Scientist: A glutamate on one helix of the target, a DUF503 domain-containing protein from a Clostridiaceae bacterium, faces a cluster of binder arginines.

The target sequence is: MKHRVLIAEVDIKLYESHSLKDKRKLRRKITDKMKASNNISLAETNQQELWDLIGLTIAYVAIDQSRAEKKAEKLENDICKILEQDGSGELIRYYTEII

The starting minibinder, 94 residues long, is: GVDEAVELARRVAEENPAFQPLYEGAVALREAMRVLEAKGKLGERFADVAVFLARIVRQAQRLGRSATETDLRRQRRSSRYIRDTSRELIRAAQ

Computed backbone of the complex, before any changes:
């Protein structure tokens, strides 16, 4: 059994952002909720200068390929649920690699 | 480049028609490339999308007929992202 690293790249578009303040509020909600329910490393890595886009990268160490795949799906679902409950943004890109 | 990715996406969609949206996204980015080149406005955002297109076309090639419904859903989202961003790039250049 060979361990794997999941990398997930995430872009979120805000529907009606007028400032970096609006962006920072949603980013913090996503970051806090994701880290509270997942043992992951997460940082904003793209789109930092744009008011209506949040670009995140997530890393997770899995004991095998199957667990990495399951985590990739859980992370996507968790993000979608947060966005549905919040209402201000939409997941527009979710790309994963398992190394 | 983008022309190479379009050709590969075409072949992938021929093998598995579920990847037709990927091919359409690739074609949209090629159109954006031509418009941006003509205006001298190729930039970092276009380059980032082109790199992303290359990555998801290679992923689709590896999946082929073995792609699961989850794989296809993710590919459709990525394809839509490329198409929509391509249209936005064209609009911003005009």
């Amino acid at each position: 059994m060979k361990h794997r690293v999941l990398i997930a790249e995430v872009d979120i578009k805000l529907y009606e952002s007028h400032s970096l303040k609006d962006k920072r509020k949603l980013r913090r909600k996503i970051t806090d909720k994701m880290k509270a329910s997942n043992n992951i490393s997460l940082a904003e890595t793209n789109q930092q200068e744009l008011w209506d886009l949040i670009g995140l990268t997530i890393a997770y160490v899995a004991i095998d390929q199957s667990r990495a795949e399951k985590k990739a799906e859980k992370l996507e679902n968790d993000i979608c649920k947060i966005l549905e409950q919040d209402g201000s943004g939409e997941l527009i890109r979710y790309y994963t690699e398992i190394i | 480049g983008v022309d190479e990715a379009v050709e590969l996406a075409r072949r992938v969609a021929e093998e598995n028609p579920a990847f037709q949206p990927l091919y359409e996204g690739a074609v949209a980015l090629r159109e954006a490339m031509r418009v941006l080149e003509a205006k001298g406005k190729l930039g970092e955002r276009f380059a980032d999308v082109a790199v992303f297109l290359a990555r998801i076309v290679r992923q689709a090639q590896r999946l082929g007929r073995s792609a699961t419904e989850t794989d296809l859903r993710r590919q459709r989202r990525s394809s839509r992202y490329i198409r929509d961003t391509s249209r936005e790039l064209i609009r911003a250049a005009q």

How are its variants judged?

Colleague: Each is compared with the template, the best design so far. Structures and binding changes alike are computed predictions, not measurements.

Scientist: Binder Ser78, on helix 4, only grazes Tyr94 on a target strand. What does p.Ser78Asn do?

Colleague: Predicted affinity increases greatly, and this variant becomes the template. Asn78 hydrogen bonds to the Tyr94 backbone, probably thanks to its longer reach. Binder Arg74 and Arg77 also gain packing against target Tyr94 and Leu91, respectively.

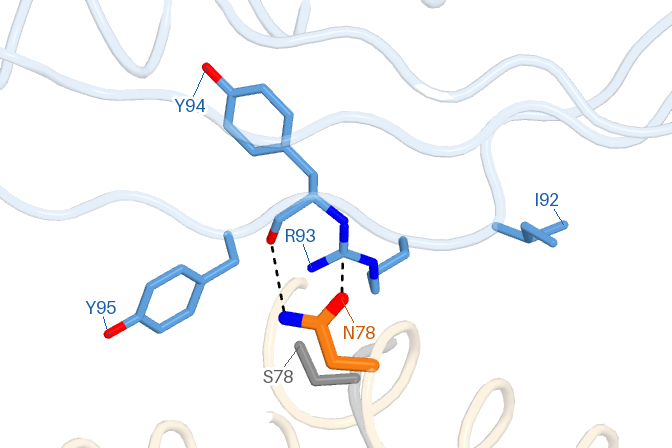
Binder p.Ser78Asn, with the old side chain gray, the new one orange, and target Ile92, Arg93, Tyr94 and Tyr95 blue. Dashes in these pictures mark polar contacts in a single prediction; the text follows the consensus of the predictions, so the two can differ.

Scientist: Binder Arg77 forms a salt bridge with that target glutamate, Glu76, hydrogen bonds to the target's Leu91 backbone, and lies against Leu91, Ile92 and Arg93. What about p.Arg77Glu?

Colleague: It is predicted to destabilize the complex severely. Those contacts vanish, and Glu77 sits near Glu76, where the like charges probably repel.

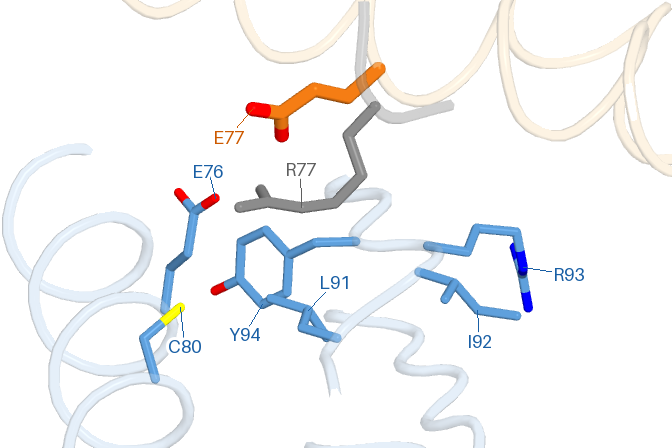
Binder p.Arg77Glu beside target Glu76, Leu91, Ile92 and Arg93.

Scientist: Binder Arg74 pairs with target Glu76 and rests on Tyr94. How does p.Arg74Lys fare?

Colleague: It is a far poorer predicted binder. Lysine forms salt bridges with target Glu73 and Glu76 but loses Tyr94, while binder Arg77 stops packing against target Arg93. Charge alone seems insufficient; arginine's flat guanidinium group may suit the aromatic ring.

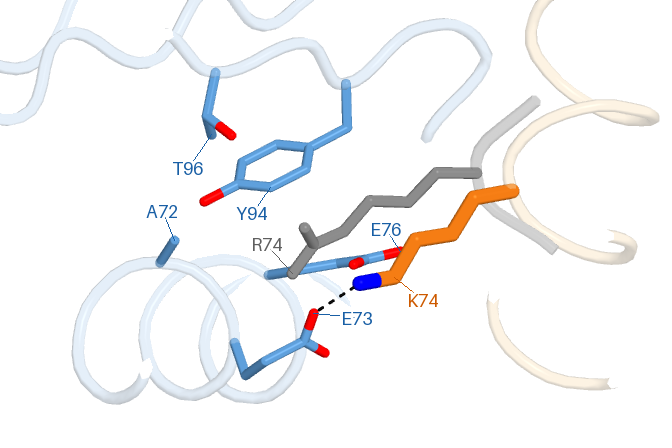
Binder p.Arg74Lys near target Glu73, Glu76 and Tyr94.

Scientist: Back at binder Arg77, with its Glu76 salt bridge and contacts along the target strand, what does p.Arg77Leu do?

Colleague: It is predicted to strengthen binding and is carried forward. Leucine gives up the salt bridge and hydrogen bond but packs against target Leu91, Ile92, Arg93 and Tyr94. A close nonpolar fit apparently outweighs those losses.

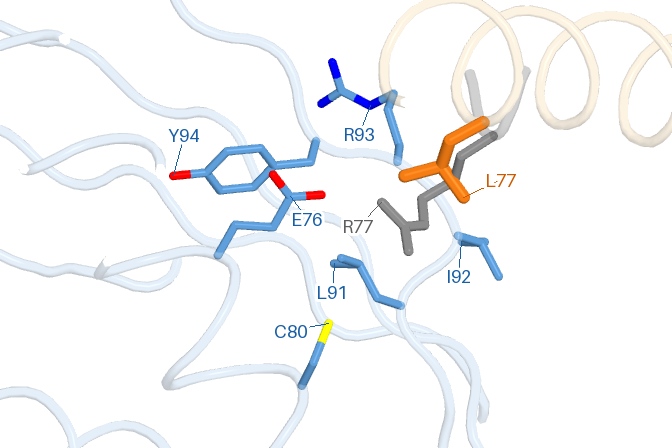
Binder p.Arg77Leu with target Glu76 and Leu91 through Tyr94.

Scientist: Binder Phe52, on helix 3, lies against target Arg93 and Tyr95, while binder Asn78 bonds to the target's Tyr94 backbone. What if p.Phe52Tyr and p.Asn78Asp come together?

Colleague: Predicted affinity decreases sharply, and no reliable binding arrangement emerges. Aspartate lacks asparagine's hydrogen bond donor, and tyrosine adds a hydroxyl to accommodate, but neither mutation can be blamed individually.

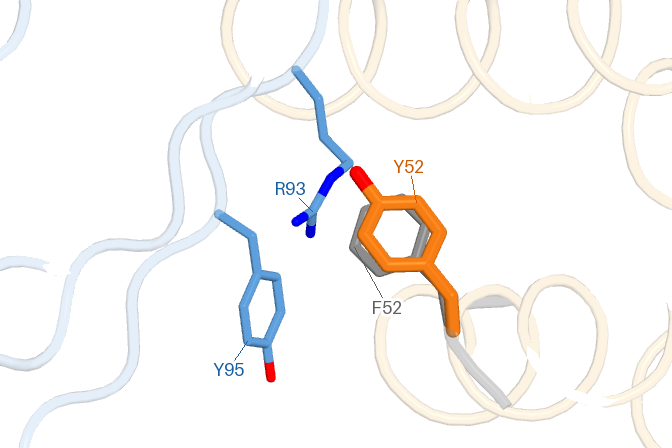
Binder p.Phe52Tyr laid onto the earlier design's pose, near target Arg93 and Tyr95.

Scientist: And p.Asn78Glu alone, replacing the amide that bonds to target Tyr94?

Colleague: That is predicted to be strongly deleterious. The binder cannot be placed with confidence, so any explanation is tentative, but a carboxylate cannot donate a hydrogen bond to a backbone carbonyl.

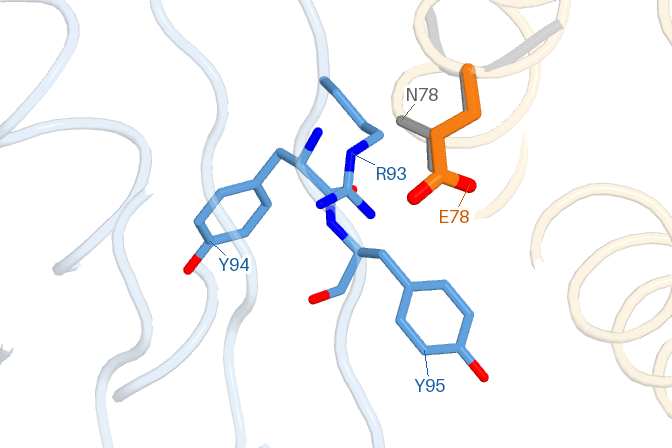
Binder p.Asn78Glu overlaid on the earlier pose, beside target Arg93, Tyr94 and Tyr95.

Scientist: What happens when p.Phe52Val replaces the binder ring that contacts target Arg93 and Tyr95?

Colleague: The mutation is predicted to weaken binding. Valine keeps the Arg93 contact but loses Tyr95, probably because it is too short to span both.

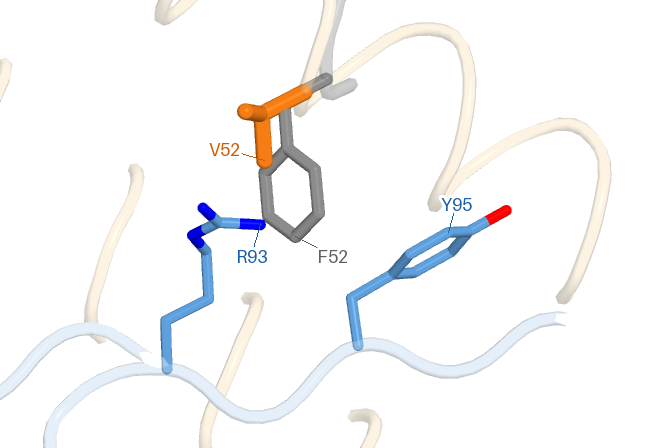
Binder p.Phe52Val facing target Arg93 and Tyr95.

Scientist: The template's Arg74 still touches target Glu76 and Tyr94. What about p.Arg74Gly?

Colleague: Predicted affinity decreases greatly. Glycine makes no lasting target contact, so both the salt bridge and the packing go. Its flexibility may also loosen the helix.

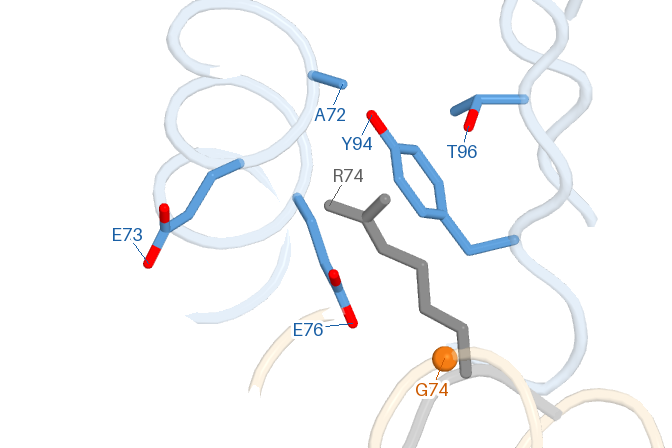
Binder p.Arg74Gly near target Glu73, Glu76 and Tyr94.

Scientist: The neighboring binder residue, Arg73, also forms a salt bridge with target Glu76. How does p.Arg73Asn compare?

Colleague: It is a much poorer predicted binder, and its position on the target is uncertain. A short, neutral side chain presumably cannot replace that charge pairing.

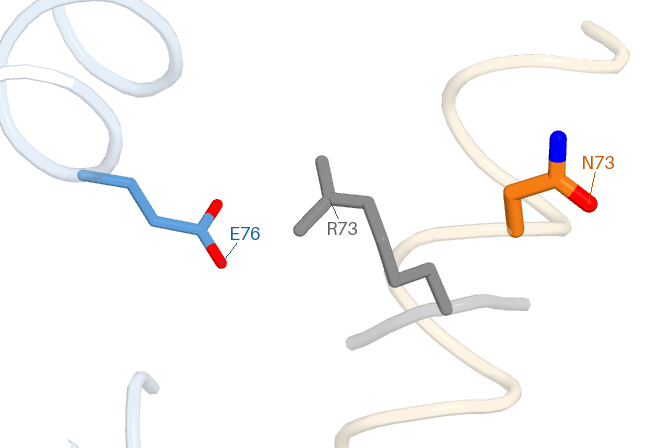
Binder p.Arg73Asn superimposed on the earlier pose, with target Glu76.

Scientist: On helix 3, binder Ile56 rests against target Tyr95, and binder Gln59 hydrogen bonds to the target's Thr96 backbone. What do p.Ile56Trp and p.Gln59Val do together?

Colleague: They are predicted to destabilize the complex. Trp56 still meets Tyr95, but Val59 merely brushes that ring and loses the hydrogen bond. That loss may matter, although the mutations are not separated. Binder Arg55 no longer sits near the like-charged target Arg93, which apparently does not compensate.

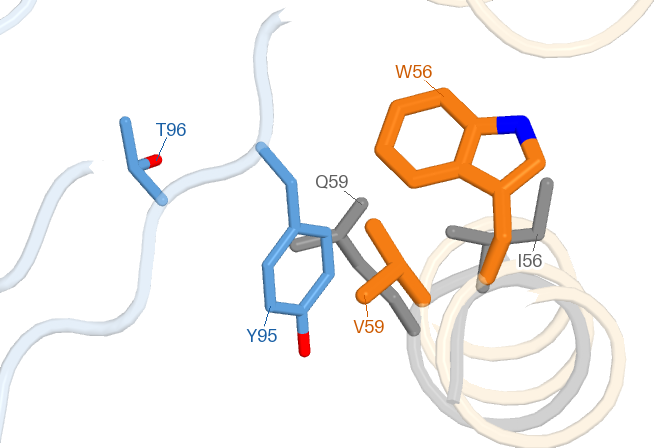
Binder p.Ile56Trp and p.Gln59Val beside target Tyr95 and Thr96.

Scientist: Binder Phe52 and Ile56 share target Tyr95, with Phe52 also touching Arg93. What about p.Phe52Trp with p.Ile56Leu?

Colleague: The pair is predicted to be deleterious. Both positions keep their partners. Binder Tyr81 gains contact with target Asp11, and binder Arg55 is clear of target Arg93, but binder Leu77 loses target Tyr94. The interface may shift, though the contacts do not clearly explain the result.

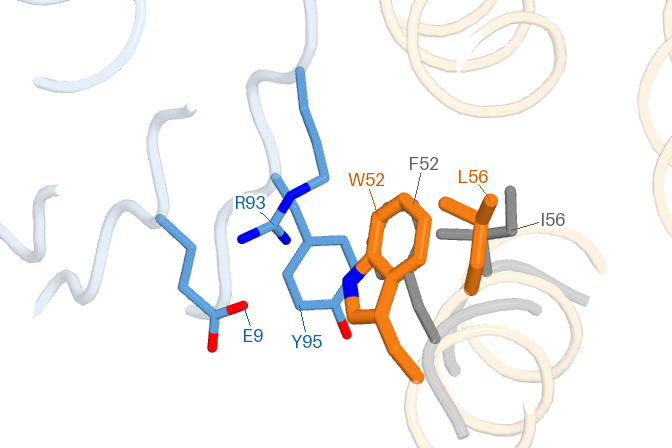
Binder p.Phe52Trp and p.Ile56Leu with target Glu9, Arg93 and Tyr95.

Scientist: Binder Tyr81, on helix 4, lies over target Ile92 and Arg93. What follows from p.Tyr81Asp?

Colleague: It is predicted to weaken binding drastically, leaving no dependable model of the complex. Likely causes are the missing ring and a negative charge near target Asp11.

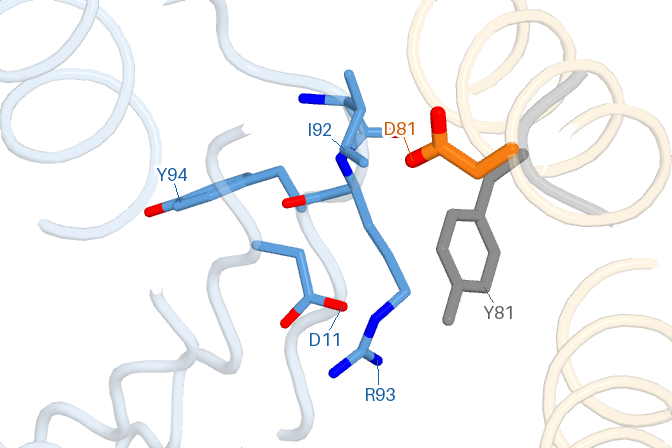
Binder p.Tyr81Asp placed on the earlier pose, near target Asp11, Ile92 and Arg93.

Scientist: Binder Ile56 touches target Tyr95, whereas binder Arg87, on helix 4, has no persistent target contact. What about p.Ile56Leu with p.Arg87Glu?

Colleague: Together they are predicted to stabilize the complex, and both enter the template. Leu56 still contacts Tyr95, and Glu87 finds no steady target partner. These contacts do not explain the gain, and neither mutation can take the credit alone.

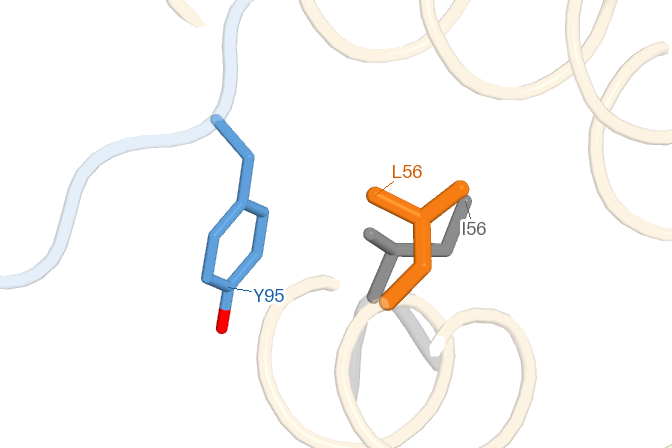
Binder p.Ile56Leu beside target Tyr95.

Scientist: In this template, Tyr81 hydrogen bonds to target Asp11 as well as covering Ile92 and Arg93. What does p.Tyr81Phe do?

Colleague: It is predicted to be about neutral, so tyrosine stays. Phenylalanine keeps the packing without the hydrogen bond, suggesting that the ring matters more than the hydroxyl.

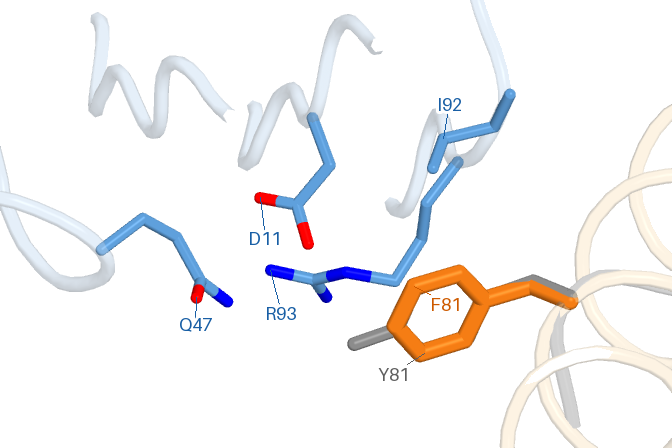
Binder p.Tyr81Phe among target Asp11, Gln47, Ile92 and Arg93.

Scientist: Binder Leu77 packs along the target from Leu91 to Tyr94. How does p.Leu77Ile fare?

Colleague: Predicted affinity decreases. Isoleucine only skims target Glu76, Ile92, Arg93 and Tyr94. It branches closer to the backbone than leucine does, so shape seems to matter as well as hydrophobicity.

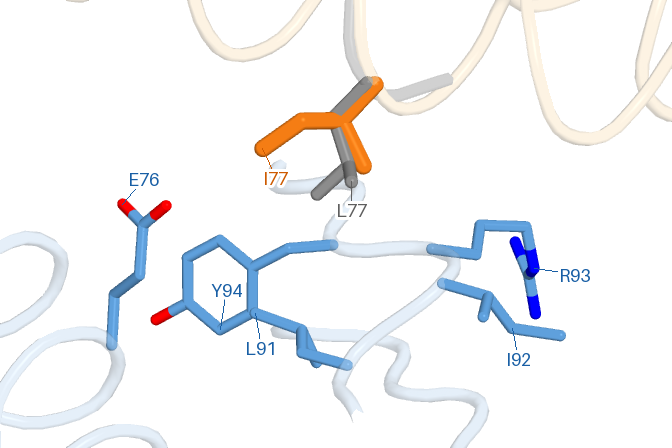
Binder p.Leu77Ile near target Glu76 and Leu91 through Tyr94.

Scientist: And p.Leu77Gln, replacing the same leucine against that strand?

Colleague: This variant is a poorer predicted binder. Glutamine hydrogen bonds to the target's Leu91 backbone but packs only against Ile92. The bond probably cannot repay the lost nonpolar contact.

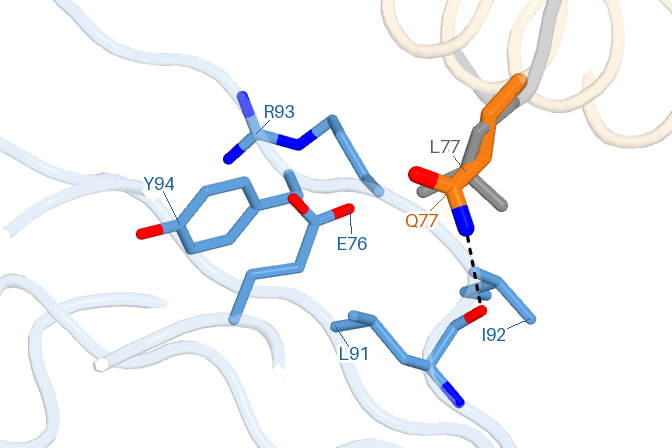
Binder p.Leu77Gln beside target Glu76 and Leu91 through Tyr94.

Scientist: Which design ranks highest overall?

Colleague: The one carrying p.Ile56Leu, p.Arg77Leu, p.Ser78Asn and p.Arg87Glu. It is a far better predicted binder than the start, with a confidently modelled interface.

Its sequence is: GVDEAVELARRVAEENPAFQPLYEGAVALREAMRVLEAKGKLGERFADVAVFLARLVRQAQRLGRSATETDLRRQRLNSRYIRDTSEELIRAAQ

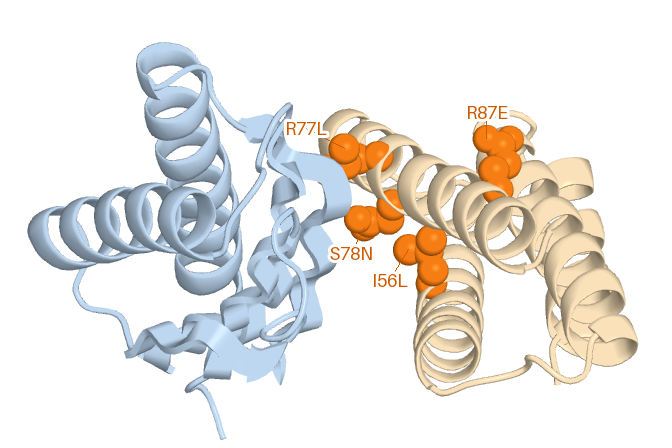
The final complex, with the target pale blue, the binder pale orange, and side chains that differ from the start as orange spheres.

Scientist: So what does this target want from a binder?

Colleague: On binder helix 4, the predictions favor arginines at 73 and 74 to pair with target Glu76, with Arg74 also reaching Tyr94. They favor leucine at 77 against the target strand, asparagine at 78 for its backbone, and an aromatic ring at 81 over target Ile92 and Arg93.

On helix 3, the favored design gathers Phe52, Arg55, Leu56 and Gln59 around target Tyr95. Gln59 also bonds to the target's Thr96 backbone, and Arg55 pairs with target Glu9 and Glu97, though of these binder positions only 52 is varied alone.

The predictions argue against acidic residues at binder positions 77, 78 and 81, a small side chain at 52, and replacing either Arg73 or Arg74. Even conservative swaps, such as lysine at 74 or isoleucine at 77, lose packing and lower predicted affinity.